Engineer: A tyrosine, the first of an adjacent pair, marks this site on a phage tail assembly chaperone-like domain-containing protein from Gammaproteobacteria. The binder is an antibody Fv.

The target sequence: MIKAEYYGSKESEEYQVFLENYWGMVRQKRDELIAKTDWTQVPDVPLTESKKTEFANYRQSLRDIPQNYSHPDDIVWPDMPAEA

The starting design: VH: QVQLVQSGAEVKKPGASVKVSCKASGYTFTKRSYHWVRQAPGQGLEWMGRITPGYADTKYAPRLQDRVTMTRDTSTSTVYMELSSLRSEDTAVYYCARFSLIPKKQSYWGQGTTVTVSS VL: DVVMTQSPLSLPVTLGQPASISCKSSQSLEDELGMIFLNWFQQRPGQSPRRLIYEVSKRDSGVPDRFSGSGSGTDFTLKISRVEAEDVGVYYCMQLIQLPLTFGQGTRLEIK

Predicted complex (target, then binder):
Amino acid sequence: MIKAEYYGSKESEEYQVFLENYWGMVRQKRDELIAKTDWTQVPDVPLTESKKTEFANYRQSLRDIPQNYSHPDDIVWPDMPAEA
Amino acid sequence: QVQLVQSGAEVKKPGASVKVSCKASGYTFTKRSYHWVRQAPGQGLEWMGRITPGYADTKYAPRLQDRVTMTRDTSTSTVYMELSSLRSEDTAVYYCARFSLIPKKQSYWGQGTTVTVSS
Amino acid sequence: DVVMTQSPLSLPVTLGQPASISCKSSQSLEDELGMIFLNWFQQRPGQSPRRLIYEVSKRDSGVPDRFSGSGSGTDFTLKISRVEAEDVGVYYCMQLIQLPLTFGQGTRLEIK
């Protein structure tokens, strides 16, 4: 997250506003990735129980990102499971 | 209202140093960042660096980092840019500026300080 | 360093007509989350620069809506829908994806 430092040091208003905006973009990406897998959550989806569990775990990892990371630069985005 | 008032014009010989001041009015001096940008005659803009006065945190353009020093005096709400080992190509108008990401606030620029380096 | 290339460098325009200024970067100004690090500045004759637009398309406070910005990746455009006499000056794009922060060469807008 080196771009925020161009606006100011970590304690500056410029840095903090930038960081808040950047977390907003992280949440938007998370929500989009979750939405891309909503089809896996319908009751009669043609997936094995193992695959259903893989997608549920992926979705939970995405939901946990804001709680598990203090800084957006440290985020390790989980890989979406393969359908097969 | 924010105003950035810079020190007056300077004439220097090659090899000398110049120190330009930029006094900020208004509030929140220590929690804002101040950029220095210069403009050679008839030329475009060159970013030199920025300082955040609270802890005097600085970032300098790499090609100037050996010659530029940015400091502040919190008691007078003033930032400084000092450029050493002056050359003729350092002849320029030097601006201080404050940028904002807050939607209701705009960027502010000082009036500029002309530094002329001649032999 | 990221090189910013503006075109045209000189732009004579008739009052009331549109103007368009191109800015191209030597690398993408977009990060992995889609944030784009491109600003536009205006310098009127004899004055200090001022920021017009940040984040490609967001106008600063007090900037008329006849100014608009667009673009992505490496290609960006500043448009003035109807040029007014007060718009005379030099326009600069600036990138903030990488230090040092760098400006384009400037585009001089003149009334012909």

Numbering is sequential along each chain. H: and L: mark the binder's heavy and light chains, and target residues have no prefix. How does the Fv sit?

Analyst: The structures and binding effects are all computed, not measured, and may be mistaken. That tyrosine is Tyr6, and CDR-L3 rests against it and Tyr7. CDR-L1 covers Phe18, Tyr22 and Met25, CDR-H2 follows the stretch from Glu5 to Glu11, CDR-H1 meets Glu13 and Glu14, and CDR-H3 reaches Tyr7, Val17 and Phe18. Each step is made on, and compared with, the best design so far, called the template.

Engineer: What comes of isoleucine in place of L:Asp31 in CDR-L1, with aspartate in place of L:Leu101 in CDR-L3?

Analyst: The variant is predicted to bind worse. In the template, L:Asp31 hydrogen-bonds to Tyr22 and L:Leu101 lies against Tyr6. The variant has no reliable pose. Isoleucine cannot make that bond, and aspartate puts charge where a hydrophobic contact was, so either could be responsible.

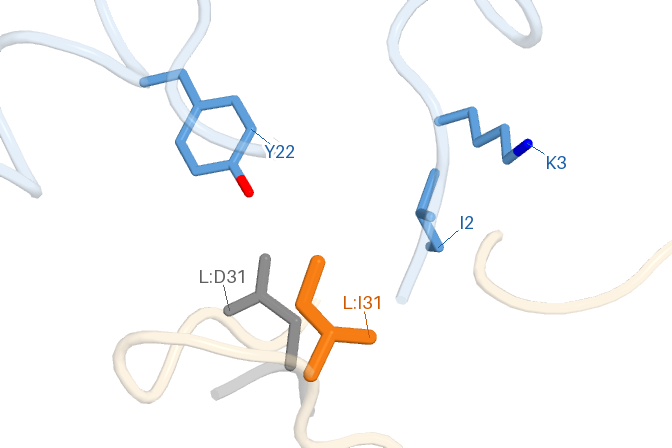
Isoleucine in place of L:Asp31 near Lys3 and Tyr22, with the old side chain gray, the new one orange and target residues blue. Only one of the repeated predictions is pictured each time, with dashes for its possible hydrogen bonds; the text counts only contacts that most of the models share.

Engineer: In CDR-H2, what about serine in place of H:Arg50 and glutamine in place of H:Thr52?

Analyst: That pair is predicted to bind worse. H:Arg50 hydrogen-bonds to the backbone of Glu5, and H:Thr52 to that of Ser9. The new contacts are uncertain, but bonds to backbone depend on reach, which both replacements alter.

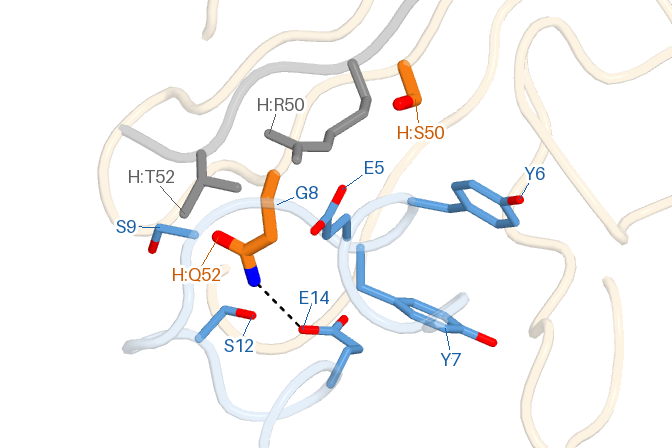
Serine in place of H:Arg50 and glutamine in place of H:Thr52, beside Glu5 through Ser9.

Engineer: And phenylalanine in place of L:Leu33 in CDR-L1?

Analyst: Predicted binding is about the same, so leucine stays. It touches Tyr22 and Val26, while phenylalanine touches Tyr22 and Pro72. This spot seems to accept either hydrophobic side chain, though salt bridges to Glu5 and Glu13 drop out elsewhere.

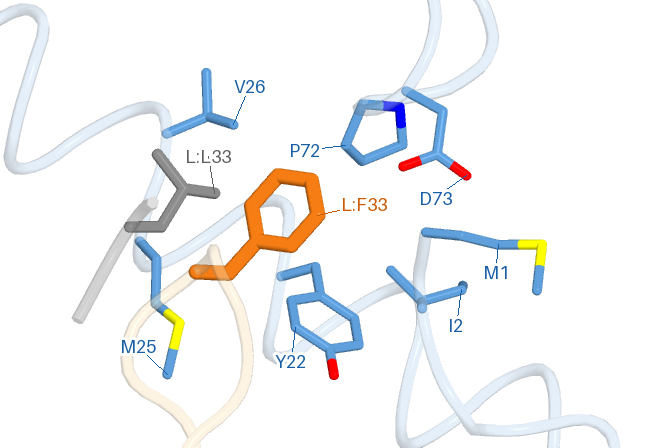
Phenylalanine in place of L:Leu33, with Tyr22, Val26 and Pro72.

Engineer: How does tryptophan fare in place of L:Phe37, in the same loop?

Analyst: It is predicted to bind worse. Phenylalanine fits against Lys3 and Phe18. The larger ring may lack room there, although the variant cannot be placed firmly enough to tell.

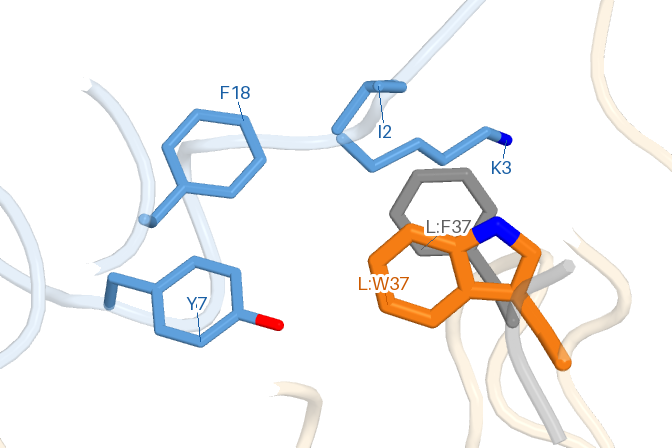
Tryptophan in place of L:Phe37, with Lys3, Tyr7 and Phe18.

Engineer: What about isoleucine in place of H:Asp57 in CDR-H2?

Analyst: Worse binding is predicted here too. The aspartate lies against Ser9, and no dependable structure emerges with isoleucine. A branched hydrophobic group plausibly suits this polar target loop less well.

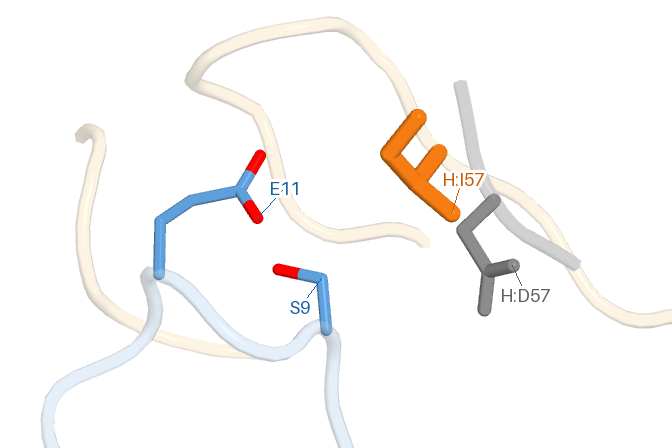
Isoleucine in place of H:Asp57, near Ser9 and Glu11.

Engineer: And glutamine in place of H:Thr52 on its own?

Analyst: Alone, it is predicted to bind worse, so the penalty does not require changing H:Arg50. Threonine sits against Ser9 and bonds to its backbone. Glutamine's position is unresolved, but it may be too long for so close an approach.

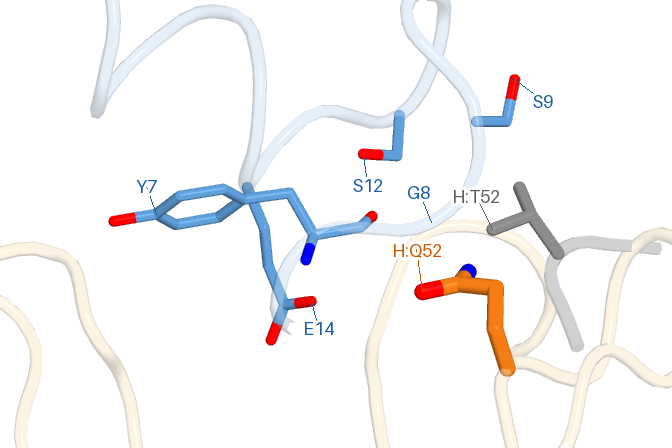
Glutamine in place of H:Thr52, near Gly8, Ser9 and Ser12.

Engineer: What happens with aspartate in place of H:Tyr55 in CDR-H2, plus alanine in place of L:Leu101?

Analyst: This design is predicted to bind better and becomes the template. The tyrosine simply leans on Glu11. Aspartate keeps that contact and hydrogen-bonds to Ser9 and the Glu11 backbone, despite the nearby like charge. Alanine gives up leucine's steady contact with Tyr6, which L:Leu96 now touches, and the H:Lys59 salt bridge to Glu5 is lost. The new hydrogen bonds may outweigh those costs, but neither replacement can be credited alone.

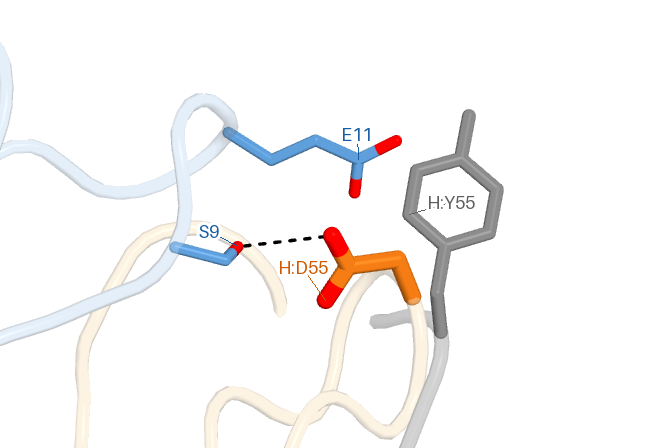
Aspartate in place of H:Tyr55, with Ser9 and Glu11.

Engineer: From there, what about lysine in place of H:Arg50 and asparagine in place of H:Asp55?

Analyst: The result is predicted to bind far worse, with no trustworthy pose. Both look conservative, yet lysine lacks the guanidinium group of the arginine that bonds to the Glu5 backbone, and asparagine removes the charge from Ser9's partner. Their shares of the loss cannot be separated.

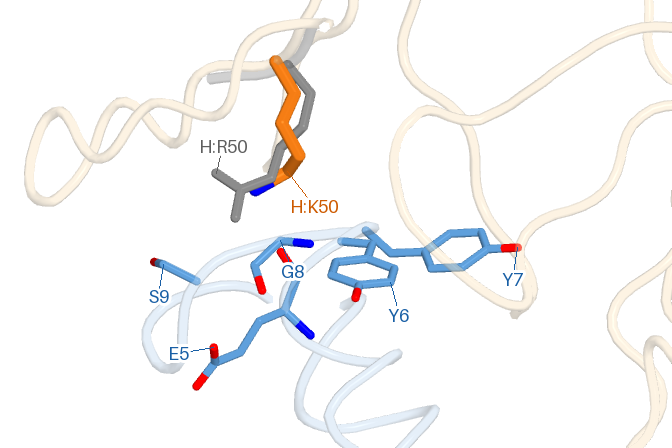
Lysine in place of H:Arg50, overlaid on the template's pose beside Glu5 through Ser9.

Engineer: What does histidine do in place of L:Leu96 in CDR-L3?

Analyst: With it, the design is predicted to bind far better, and it is carried forward. Histidine touches Tyr6 and Tyr7 as leucine does, and adds a hydrogen bond to Tyr7. Elsewhere, H:His35 gains a bond to the Tyr6 backbone and H:Arg50 to the Gly8 backbone, while H:Asp55 loses both its bond to Glu11 and the close approach of their charges. A polar ring seems well matched to tyrosines, which offer both aromatic surface and hydroxyl groups.

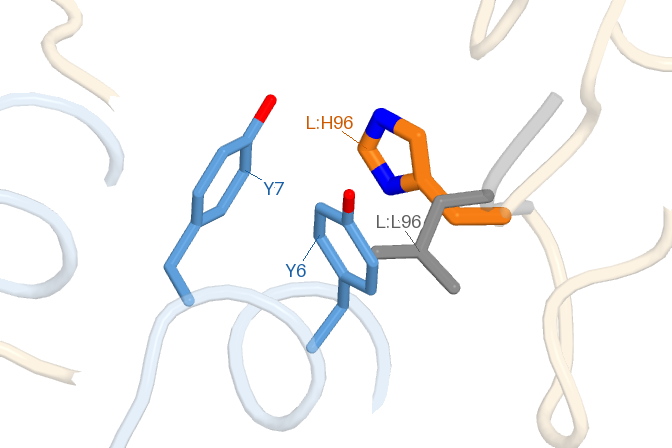
Histidine in place of L:Leu96, with Tyr6 and Tyr7.

Engineer: And leucine in place of H:Phe99 in CDR-H3?

Analyst: Binding is predicted to be much the same, and the template stands. Either side chain only grazes Tyr6 and Glu14, so there is probably little to lose.

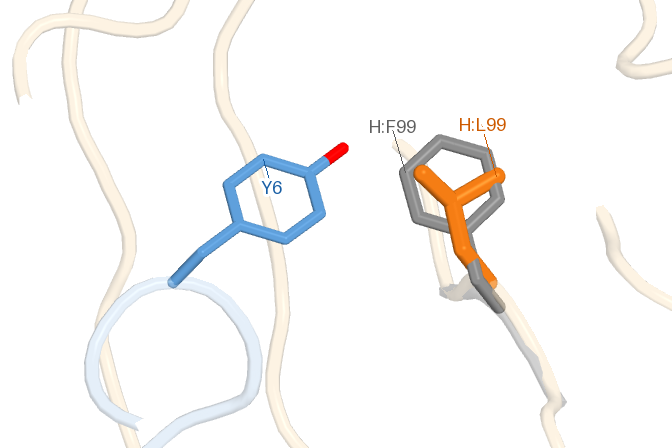
Leucine in place of H:Phe99, beside Tyr6.

Engineer: What about proline in place of H:Ile102 in CDR-H3, with glycine in place of L:Val56 in CDR-L2?

Analyst: The pair is predicted to bind better, and both enter the template. Isoleucine touches Glu13 and Val17, whereas proline only brushes Val17. Neither residue at L:56 has a steady target contact. H:Ser33 gains a hydrogen bond to Ser12, so loop shape may be involved, but the contacts do not really explain the gain or assign it.

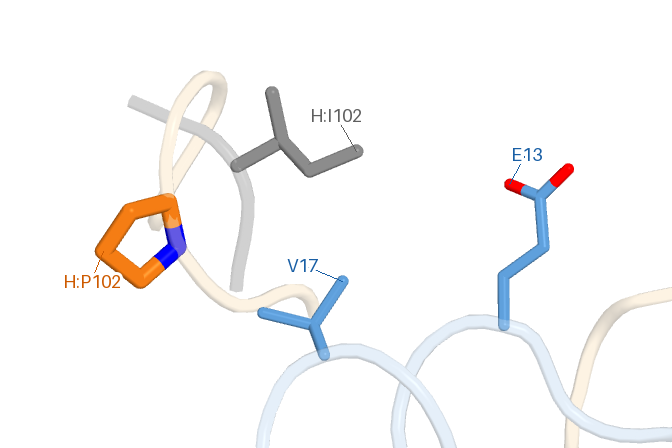
Proline in place of H:Ile102, near Glu13 and Val17.

Engineer: How does aspartate fare in place of H:Thr52?

Analyst: It is predicted to bind worse. Threonine now nestles against Ser9, Glu11 and Ser12. Aspartate keeps the Ser9 backbone bond and adds bonds to Ser9 and Ser12, but its packing shifts to Gly8, and the bonds from H:Ser33 to Ser12 and H:His35 to Tyr6 disappear. Extra local hydrogen bonds apparently do not repay a poorer fit.

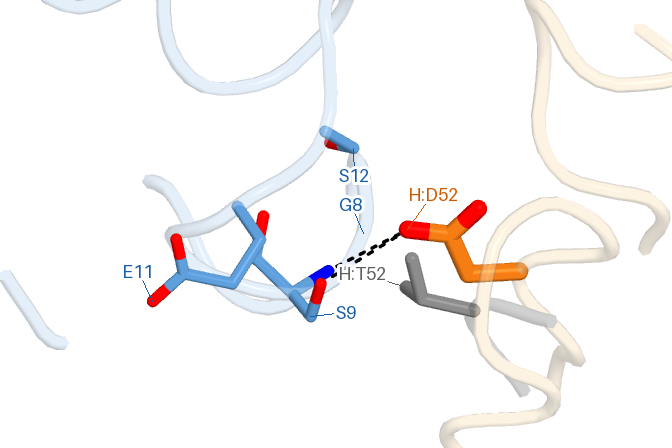
Aspartate in place of H:Thr52, with Gly8, Ser9, Glu11 and Ser12.

Engineer: And that same replacement together with aspartate in place of L:Glu32 in CDR-L1?

Analyst: Again the variant is predicted to bind worse. H:Asp52 behaves similarly, though without its Ser12 bond. L:Glu32 forms a salt bridge with Lys3, while the shorter aspartate merely skims Lys29. Since H:Asp52 is unfavorable alone, the cost of that bridge is unclear.

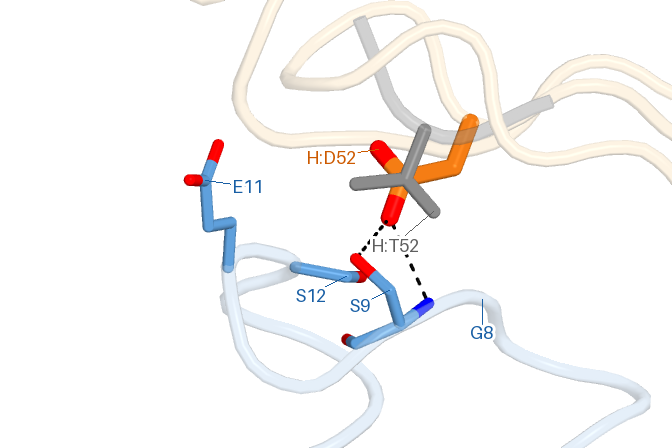
Aspartate in place of H:Thr52 in the paired variant, with Gly8, Ser9, Glu11 and Ser12.

Engineer: What about histidine in place of H:Phe99?

Analyst: Predicted binding hardly moves, so phenylalanine remains. In this template it rests on Tyr6, while histidine makes only glancing contact with Tyr6 and Glu14. As with leucine, the position appears tolerant.

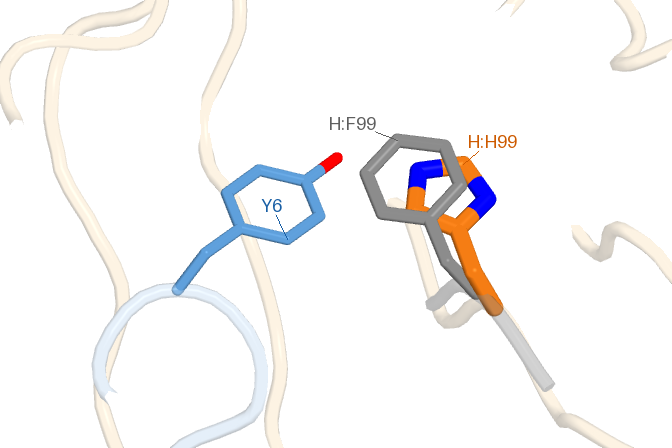
Histidine in place of H:Phe99, beside Tyr6.

Engineer: What comes of asparagine in place of H:Arg32 in CDR-H1, with tyrosine in place of L:His96?

Analyst: This step is predicted to bind about as well as the template, which stays. Arginine's salt bridges to Glu13 and Glu14 give way to a hydrogen bond and packing with Glu14. Tyrosine keeps histidine's contacts with Tyr6 and Tyr7. Both may be acceptable substitutes, or their effects may cancel.

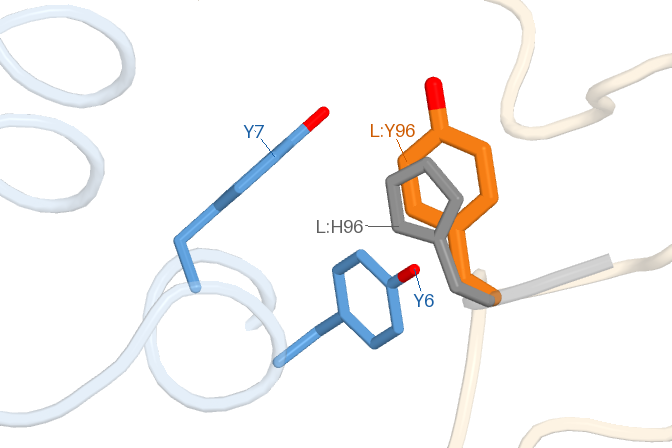
Tyrosine in place of L:His96, with Tyr6 and Tyr7.

Engineer: And leucine in place of H:Arg32, with asparagine in place of H:Arg98 in CDR-H3?

Analyst: Little change in binding is predicted, and neither is kept. The arginines' salt bridges go, but leucine lies against Glu14, asparagine hydrogen-bonds to it, and H:Tyr27 picks up a bond to Glu13. Neutral contacts can apparently stand in for charge pairing at this acidic patch.

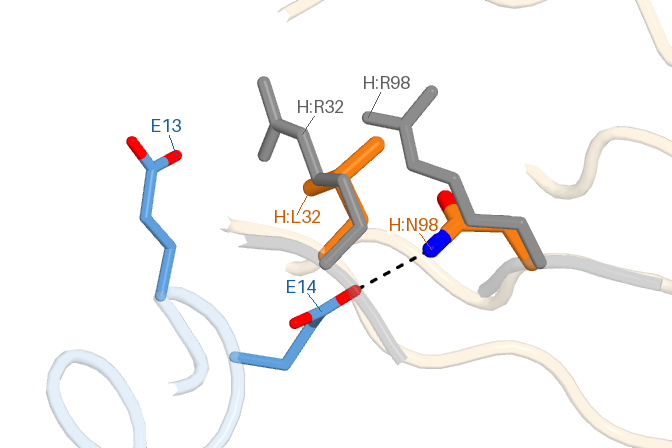
Leucine in place of H:Arg32 and asparagine in place of H:Arg98, with Glu13 and Glu14.

Engineer: What does phenylalanine do in place of L:His96?

Analyst: That design is predicted to bind far worse. The ring still meets Tyr6 and Tyr7, yet the links from H:Ser33 to Ser12, H:Arg50 to Gly8 and H:Lys59 to Glu5 are lost. Histidine and tyrosine carry polar groups that leucine and phenylalanine lack, which suggests polarity matters here. Histidine's bond to Tyr7 is not evident in the current template, though, so that bond alone is not a full explanation.

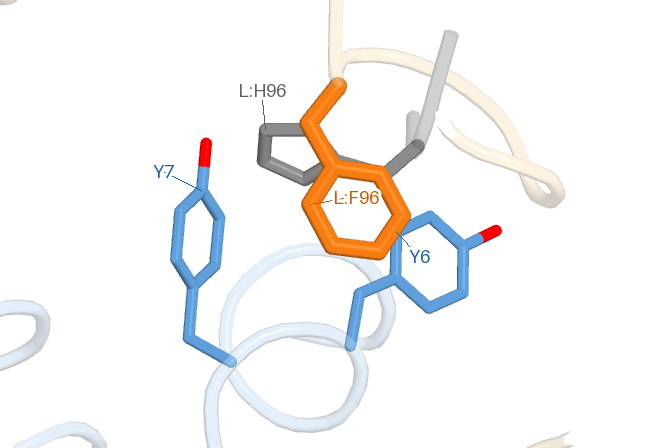
Phenylalanine in place of L:His96, with Tyr6 and Tyr7.

Engineer: What about lysine in place of both H:Ser33 in CDR-H1 and H:Arg98?

Analyst: Far worse binding is predicted. Serine hydrogen-bonds to Ser12 and the Tyr7 backbone. Lysine there loses those bonds and presses against Tyr7 and Glu14, keeping the backbone bond to Glu14. H:Lys98 scarcely reaches Glu14, and the bonds from H:His35 to Tyr6 and H:Arg50 to Gly8 vanish. Since the variant with H:Asn98 holds up, crowding at H:33 seems the likelier cause, but it is not isolated.

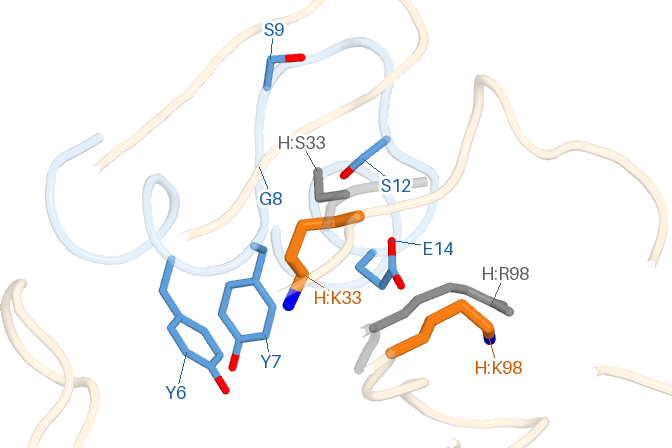
Lysine in place of H:Ser33 and H:Arg98, with Tyr6, Tyr7, Ser12 and Glu14.

Engineer: Which design ranks highest overall?

Analyst: The template carrying H:Asp55, H:Pro102, L:Gly56, L:His96 and L:Ala101. It is predicted to bind far better than the start, and its interface is modelled with confidence.

Its sequence: VH: QVQLVQSGAEVKKPGASVKVSCKASGYTFTKRSYHWVRQAPGQGLEWMGRITPGDADTKYAPRLQDRVTMTRDTSTSTVYMELSSLRSEDTAVYYCARFSLPPKKQSYWGQGTTVTVSS VL: DVVMTQSPLSLPVTLGQPASISCKSSQSLEDELGMIFLNWFQQRPGQSPRRLIYEGSKRDSGVPDRFSGSGSGTDFTLKISRVEAEDVGVYYCMQHIQLPATFGQGTRLEIK

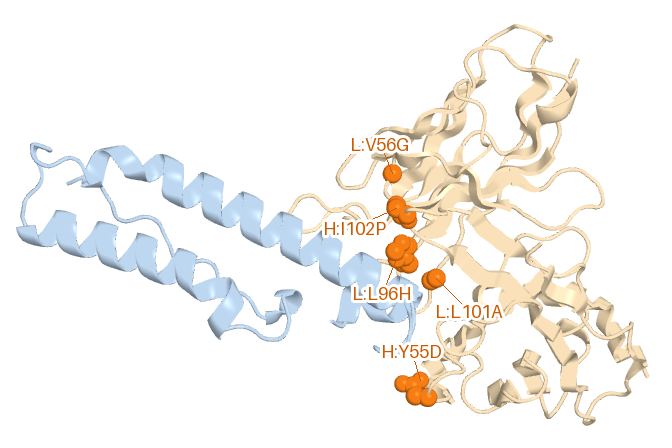
The whole final complex, with the target pale blue, the binder pale orange and side chains that differ from the start as orange spheres.

Engineer: So what does this target want from a binder?

Analyst: At Tyr6 and Tyr7, the predictions favor a polar ring at L:96, with histidine best supported. From Glu5 to Ser12, they favor hydrogen bonds, many to the target's backbone, from small H:Ser33 and H:Thr52 alongside H:His35 and H:Arg50, with aspartates at H:55 and H:57 beside Ser9. Around Phe18, Tyr22 and Met25, the favored design uses hydrophobic L:Leu33, L:Met35, L:Phe37 and H:Leu101, while acidic L:Asp31 and L:Glu32 pair with Lys3. Arginines at H:32 and H:98 suit the patch at Glu13 and Glu14, although neutral partners can serve, and H:99 is permissive.

The predictions argue against leucine or phenylalanine at L:96, glutamine or aspartate at H:52, tryptophan at L:37 and isoleucine at H:57. On the weaker evidence of paired replacements, they also discourage replacing H:Arg50 or putting a long side chain at H:33.